Interviewer: What is the target, and where does the binder sit?

Designer: It is dCTP deaminase, an enzyme of nucleotide metabolism. The binder, a nanobody, is modelled against a patch of loops and a little adjoining helix.

Interviewer: Here is the target sequence: MVASTDVLDGIVHEPTQTEGRGVDLTVSEVYEITGPGRVDFGGGELEAAELSPHESGKRNADDDYEWWTLDAGQYLLEYNESIAAEAATVTLQTRDELLARGAFHPTLRLTTLDRVPLSVGGAGLTLKENARVSTVVDIER

And the starting nanobody: DVQLQESGGGLVQAGGSLRLSCAASGSILSMFTVGWWRQAPGKEREFVARIDDDGSTKLADSVKGRFTISIDSAENTLALQMNRLKPEDTAVYYCFAFKGRFYWGQGTQVTVSS

Here is the predicted structure of the unmutated complex.
Amino acid sequence: MVASTDVLDGIVHEPTQTEGRGVDLTVSEVYEITGPGRVDFGGGELEAAELSPHESGKRNADDDYEWWTLDAGQYLLEYNESIAAEAATVTLQTRDELLARGAFHPTLRLTTLDRVPLSVGGAGLTLKENARVSTVVDIER
Amino acid sequence: DVQLQESGGGLVQAGGSLRLSCAASGSILSMFTVGWWRQAPGKEREFVARIDDDGSTKLADSVKGRFTISIDSAENTLALQMNRLKPEDTAVYYCFAFKGRFYWGQGTQVTVSS
Repeated sequence: MVASTDVLDGIVHEPTQTEGRGVDLTVSEVYEITGPGRVDFGGGELEAAELSPHESGKRNADDDYEWWTLDAGQYLLEYNESIAAEAATVTLQTRDELLARGAFHPTLRLTTLDRVPLSVGGAGLTLKENARVSTVVDIER
Repeated sequence: DVQLQESGGGLVQAGGSLRLSCAASGSILSMFTVGWWRQAPGKEREFVARIDDDGSTKLADSVKGRFTISIDSAENTLALQMNRLKPEDTAVYYCFAFKGRFYWGQGTQVTVSS
């Protein structure tokens, strides 16, 4: 998996993030959509949705780390990592462990790692700070 | 709970060298990753270098061959040796450590004059 990390900045722990079939990316923030956006045909009437960071918290009083407790709904993920190489395209999939727990985002082909939507199923989801949530499975120059 | 403090920044002429040091209140060797980021005025922060807990290192392409990252286990410090400095290396340099969460230092200014 050596060549695939060359296009990513902000890899935090390469052995853990490359132990699978791709490069796992880590969540830095989770956003709620608190107000509607607007989408048009021509581009002149686009309006961004209003976003607010979802608050994290400790599950136990003496933990050193925090979790997001997410009810069913739609969120946006922000990553610790970014695409470093100009014109590189990555294919990003939901990490398998997240899919197995009832949350997903689309498979995406991206030239920038902007915020990525996350759909959380009816049982909700608990995410630890800096959890691995997505996998880069392909890199195209 | 881990406090990091950088030192060694300053003003240096292009082509010169500086050695940054980062002292930690907890054991640096207990971290999964330790390293350096930098931020120039008006720019986004930029990865510089890291050491993982298996001893492997990574440097950004822009500093390869010029910068070296190391740990002094006896002093419990992280170091960044910066050689052949260029004006574009001018930035605030931040030490970081990661063990499930990030810990950051306050930053130290490095200014490279032409």

How do they meet?

Designer: The site includes target Ile11, Val12, His13, Asp64, Tyr65, Glu129 and Asn130 in loops, with Glu14 and Pro15 in a helix. Numbering runs sequentially along each chain and follows no antibody scheme. Every structure and binding outcome here is computed, not measured. Each variant is compared with the template, the best design so far.

Interviewer: Is the F98Q+R101N variant predicted to bind more tightly than the starting template?

Designer: No, predicted binding is far weaker. In the binder's CDR3 loop, Phe98 rests against target Val12 and Asn130. Binder Arg101 hydrogen-bonds to the target's Asp64 backbone, lies against its Tyr65 and forms a salt bridge with its Glu129. Smaller, neutral amides probably sacrifice packing and charge pairing, but the variant has no reliable pose to inspect.

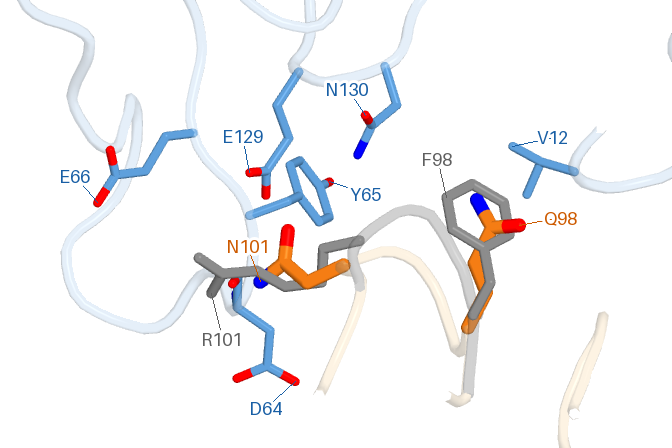
F98Q+R101N overlaid on the template's pose, with old side chains gray, new ones orange and target residues, including Val12, Tyr65 and Glu129, blue. Only one of the repeated predictions is pictured each time, with dashes for its possible hydrogen bonds; some don't hold up in repeat predictions, and the text doesn't count them.

Interviewer: Characterise the outcome of D53E+R101K.

Designer: Severely impaired binding is predicted, with no dependable pose. Both mutations preserve charge but alter geometry. A longer side chain may spoil binder Asp53's hydrogen bond to target His13, and lysine may not bridge target Asp64 and Glu129 as arginine does. Either could be responsible.

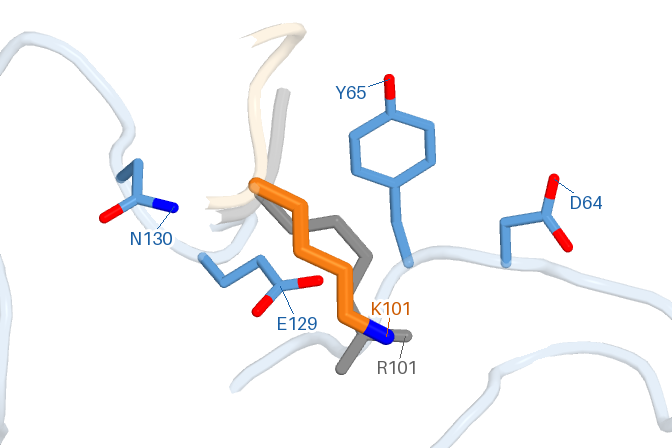
R101K beside target Asp64, Tyr65, Glu129 and Asn130.

Interviewer: I'm worried R50Y+F102W might wreck binding. Should I be?

Designer: Yes, it is predicted to worsen greatly. Binder Arg50, in CDR2, hydrogen-bonds to the target's Ile11 backbone and pairs with its Glu14, while binder Phe102 fits against target Val12, Asn80 and Asn130. Tyrosine removes a positive charge and tryptophan may be too bulky, though the variant's placement is too uncertain to tell.

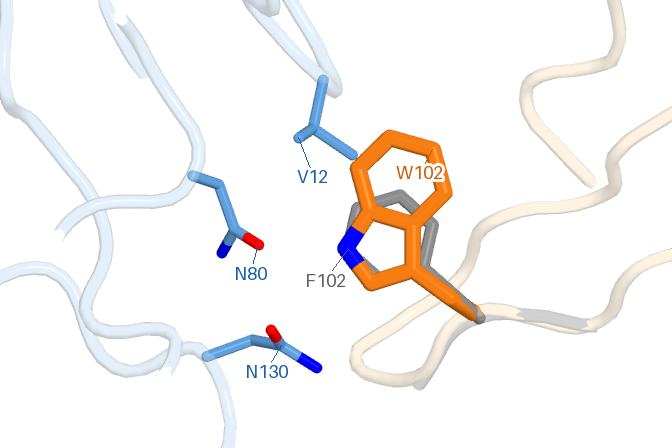
F102W overlaid on the template's pose near target Val12, Asn80 and Asn130.

Interviewer: Is F32K+D52M+F98M expected to tighten binding?

Designer: No, computed binding is much weaker, and no clear pose emerges. In the template, binder Phe32 and Asp52 both touch target His13, and Asp52 also meets target Pro15. Replacing the rings at binder positions 32 and 98 with flexible chains may loosen the fit. Removing Asp52's charge near target Glu14 is evidently not enough to compensate.

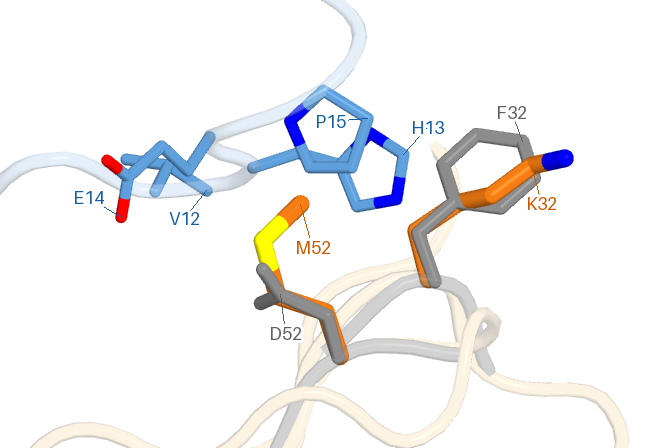
D52M and F32K overlaid on the template's pose near target His13, Glu14 and Pro15.

Interviewer: What is the outcome of F32Y+T33S+D54Y?

Designer: Improved predicted binding, so this becomes the template. In the binder's CDR1, Tyr32 still lies against target His13, and Ser33 keeps the hydrogen bond to the target's Val12 backbone. Binder Tyr54 now rests on target Pro15, which aspartate only grazed. Aromatic rings suit proline's nonpolar face, so that may help, although the mutations are not separated.

Elsewhere, binder Phe47 and Phe96 gain contact with target Asp9 and Val12 respectively, while binder Arg50 and Asp52 lose packing.

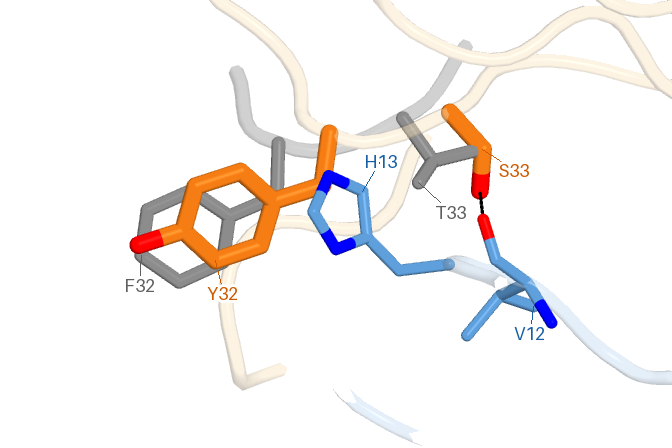
T33S and F32Y beside target Val12 and His13.

Interviewer: Should I worry about R50V+D53L+Y54Q?

Designer: Yes, binding is predicted to worsen. Binder Val50 cannot make arginine's hydrogen bond to the target's Ile11 backbone, binder Leu53 loses the one to target His13, and binder Gln54 only brushes target His13 and Pro15. The cost is plausibly spread across CDR2.

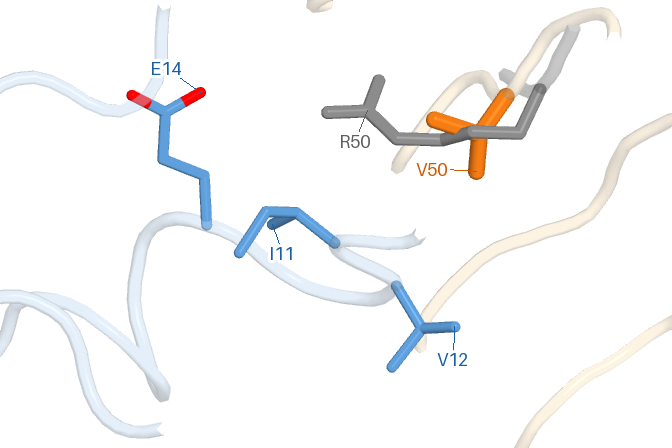
R50V beside target Ile11, Val12 and Glu14.

Interviewer: Does F98G+F102L bind more tightly in the predictions?

Designer: No, it is predicted to bind far more weakly and cannot be placed reliably. Both binder phenylalanines lie against target Val12 and Asn130. Glycine removes one side chain and leucine shrinks the other, probably hollowing out this part of the interface.

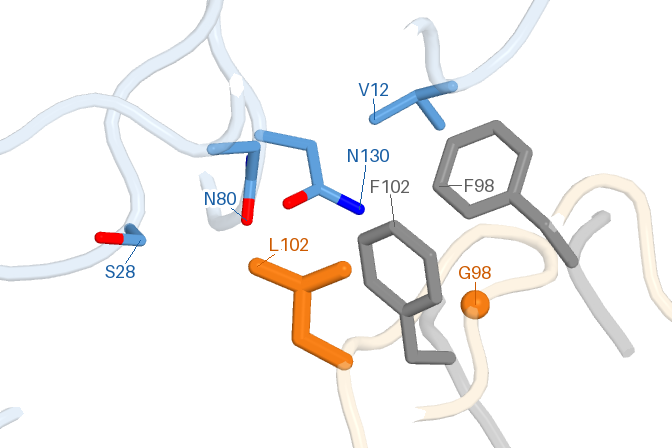
F98G+F102L beside target Val12, Asn80 and Asn130.

Interviewer: How would you characterise D52R+F102T?

Designer: Greatly impaired binding is predicted, with the new contacts unresolved. Binder Asp52 only skims target Val12, Glu14 and Pro15. Arginine could in principle pair with that glutamate, but it needs much more room. Threonine, meanwhile, is unlikely to cover the surface that binder Phe102 does.

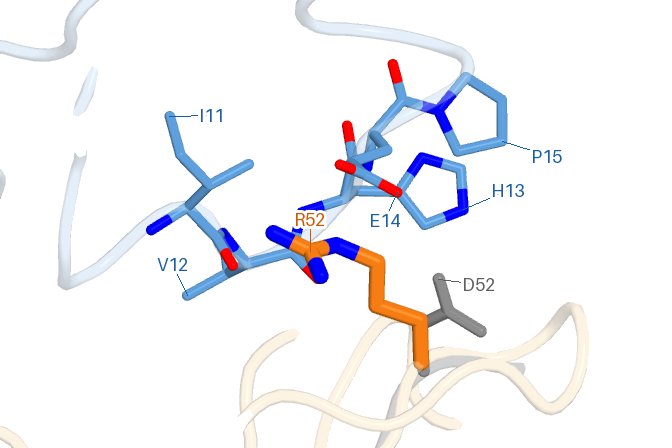
D52R overlaid on the template's pose near target Val12, Glu14 and Pro15.

Interviewer: Could K99L+G100T+R101Y damage binding?

Designer: Yes, it is expected to weaken it. Binder position 99 loses its backbone hydrogen bond to target Tyr65, while Thr100 preserves the backbone bond to target Asn130. Binder Tyr101 lies against target Asp64, Tyr65 and Glu129 and hydrogen-bonds to that aspartate, but gives up the salt bridge. Binder Tyr103 gains a bond to target Asp64, and Phe47 reaches target Gly10. The losses seem to outweigh the gains, without singling out any one mutation.

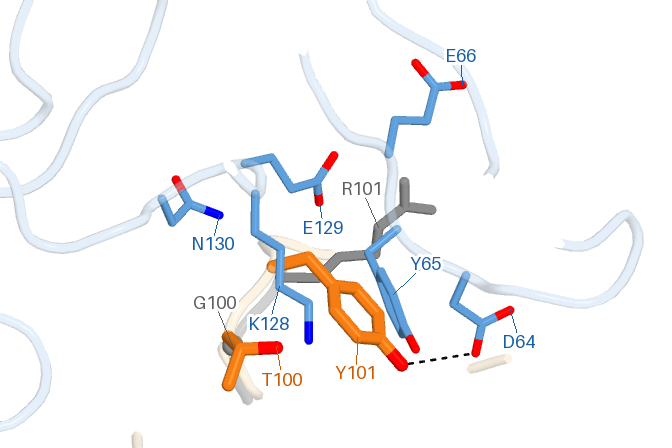
R101Y and G100T beside target Asp64, Tyr65, Glu129 and Asn130.

Interviewer: Is I28L+S33T predicted to hold the target more tightly?

Designer: No, computed binding is essentially unchanged, so the template stays. Binder position 28 makes no lasting target contact with either side chain. At binder position 33, serine and threonine both offer a hydroxyl to the target's Val12 backbone. The contacts from binder Phe47 and Phe96 disappear, suggesting they matter little.

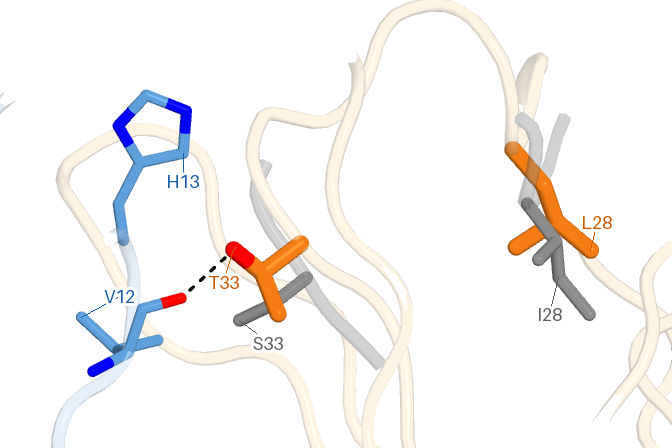
I28L+S33T with target Val12 and His13.

Interviewer: Describe the outcome of R50K+D52N.

Designer: Predicted binding is badly impaired, and no trustworthy pose results. In the template, binder Arg50 bonds to the target's Ile11 backbone, while binder Asp52 hardly meets the target. Those contacts do not explain so large a loss from such mild substitutions.

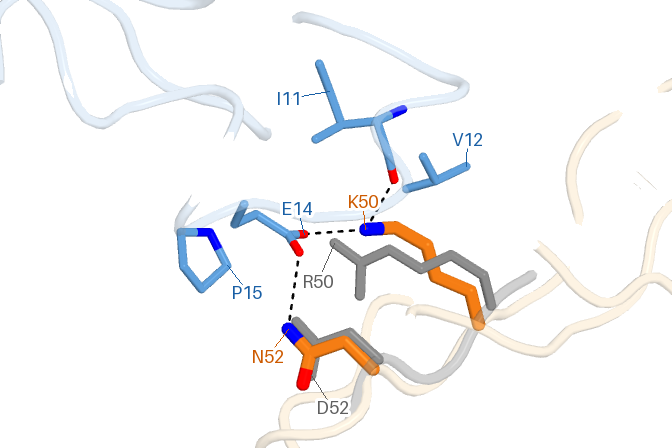
R50K+D52N beside target Ile11, Val12, Glu14 and Pro15.

Interviewer: I'm concerned S33A+R50K might spoil binding. Should I be?

Designer: No, it is predicted to enhance it, and this becomes the template. Binder Lys50 trades the bond to the target's Ile11 backbone for a salt bridge with its Glu14. Binder Ala33 still touches target Val12 but loses its hydrogen bond, and the binder's Phe47 and Phe96 contacts go too. The charge pair may drive the gain. Since lysine is acceptable here, suspicion for the previous variant falls on D52N, though that mutation is not isolated.

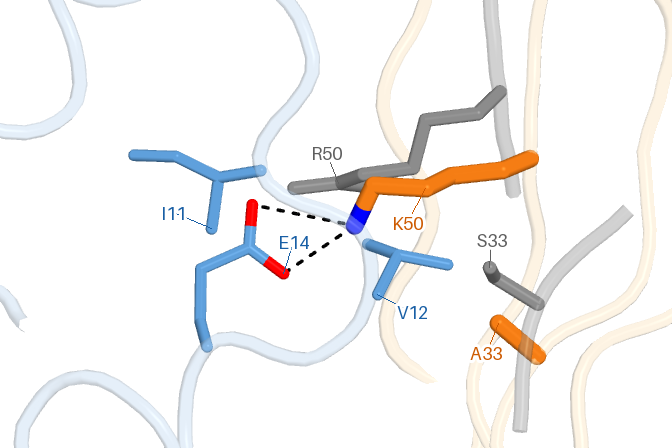
S33A+R50K beside target Ile11, Val12 and Glu14.

Interviewer: Is tighter binding predicted for Y32V+Y54S?

Designer: No, it is predicted to be about the same, and the template is kept. Binder Val32 still meets target His13, Ser54 lets go of target Pro15, and binder Trp37 picks up target Gly10. Neither tyrosine appears essential in this setting, which tempers the case for a ring against the proline.

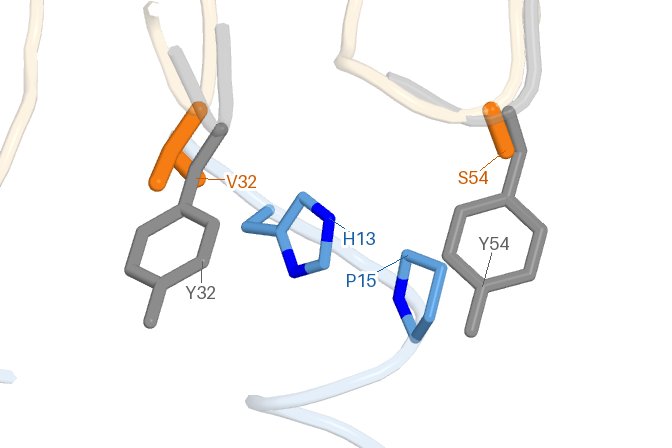
Y32V+Y54S with target His13 and Pro15.

Interviewer: Characterise the outcome of A33T+R101Y.

Designer: Improved binding is predicted, and both mutations enter the template. Binder Thr33 restores the hydrogen bond to the target's Val12 backbone. Binder Tyr101 loses arginine's salt bridge and hydrogen bond but spreads against target Asp64, Tyr65 and Glu129. Binder Asp1 and Tyr103 also settle against target Asp64, and Lys50 gains a bond to the target's Ile11 backbone, while binder Lys99 loses its bond to target Tyr65.

Neither that last bond nor the salt bridge seems indispensable, then. The earlier setback involving R101Y may reflect K99L, G100T or the different template.

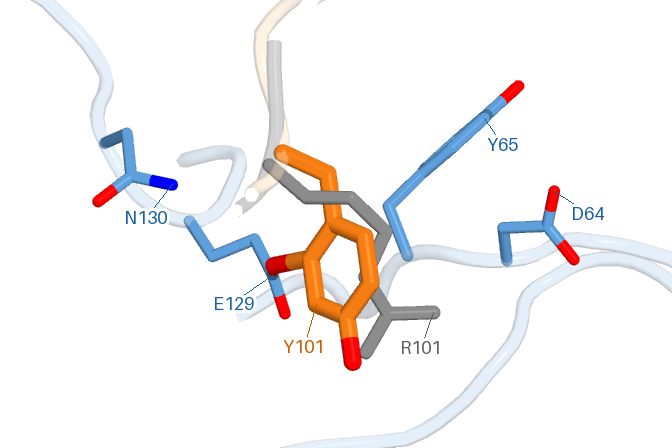
R101Y beside target Asp64, Tyr65, Glu129 and Asn130.

Interviewer: Should I fear that Y32L+Y101H hurts binding?

Designer: No, it is expected to strengthen it, making this the template. Binder His101 keeps tyrosine's packing partners and adds hydrogen bonds to the target's Asp64 backbone and its Glu129. Binder Leu32 stays against target His13, though a backbone hydrogen bond there is lost, and binder Phe102 regains contact with target Asn130. Histidine's compact, polar ring plausibly suits this acidic patch, but leucine may share the credit.

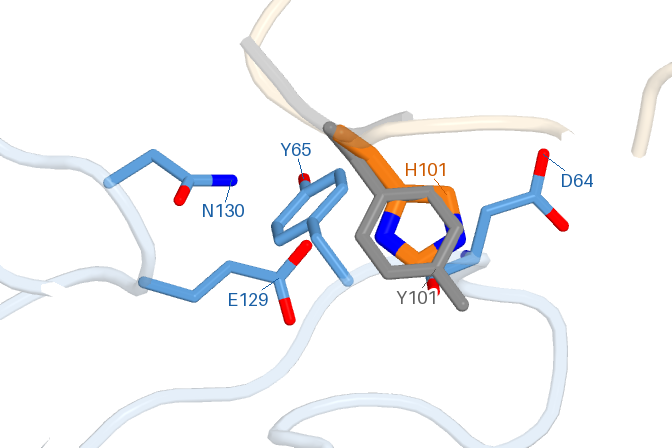
Y101H beside target Asp64, Tyr65, Glu129 and Asn130.

Interviewer: Which design comes out best overall?

Designer: That template, which carries F32L+R50K+D54Y+R101H relative to the start. Its predicted binding is far better than the starting nanobody's, and its interface is modelled with confidence. Its sequence is: DVQLQESGGGLVQAGGSLRLSCAASGSILSMLTVGWWRQAPGKEREFVAKIDDYGSTKLADSVKGRFTISIDSAENTLALQMNRLKPEDTAVYYCFAFKGHFYWGQGTQVTVSS

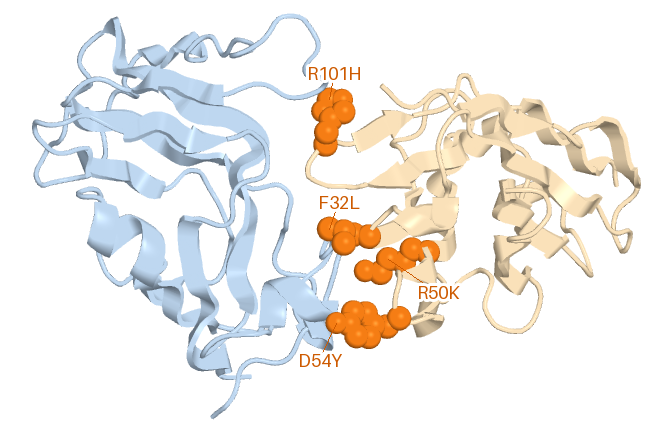
The final complex, with the target pale blue, the binder pale orange and side chains that differ from the start as orange spheres.

Interviewer: So what does this target want from a binder?

Designer: The predictions favor phenylalanines at binder positions 98 and 102, covering target Val12 and Asn130. At binder position 101 they favor a side chain that both packs and hydrogen-bonds among target Asp64, Tyr65 and Glu129, as histidine does. They also favor binder Lys50 reaching target Ile11 and Glu14, binder Asp53 bonding to target His13, and a small residue such as threonine at binder position 33 against target Val12. Binder positions 32 and 54 are more forgiving, with leucine and tyrosine supplying packing against target His13 and Pro15.

They argue against replacing either phenylalanine, removing the positive charge at binder position 50, or changing binder Asp52 or Asp53, even though Asp52 sits near a like charge. Every variant doing so fares worse in the predictions, but each carries several mutations, so these warnings are inferences from combinations.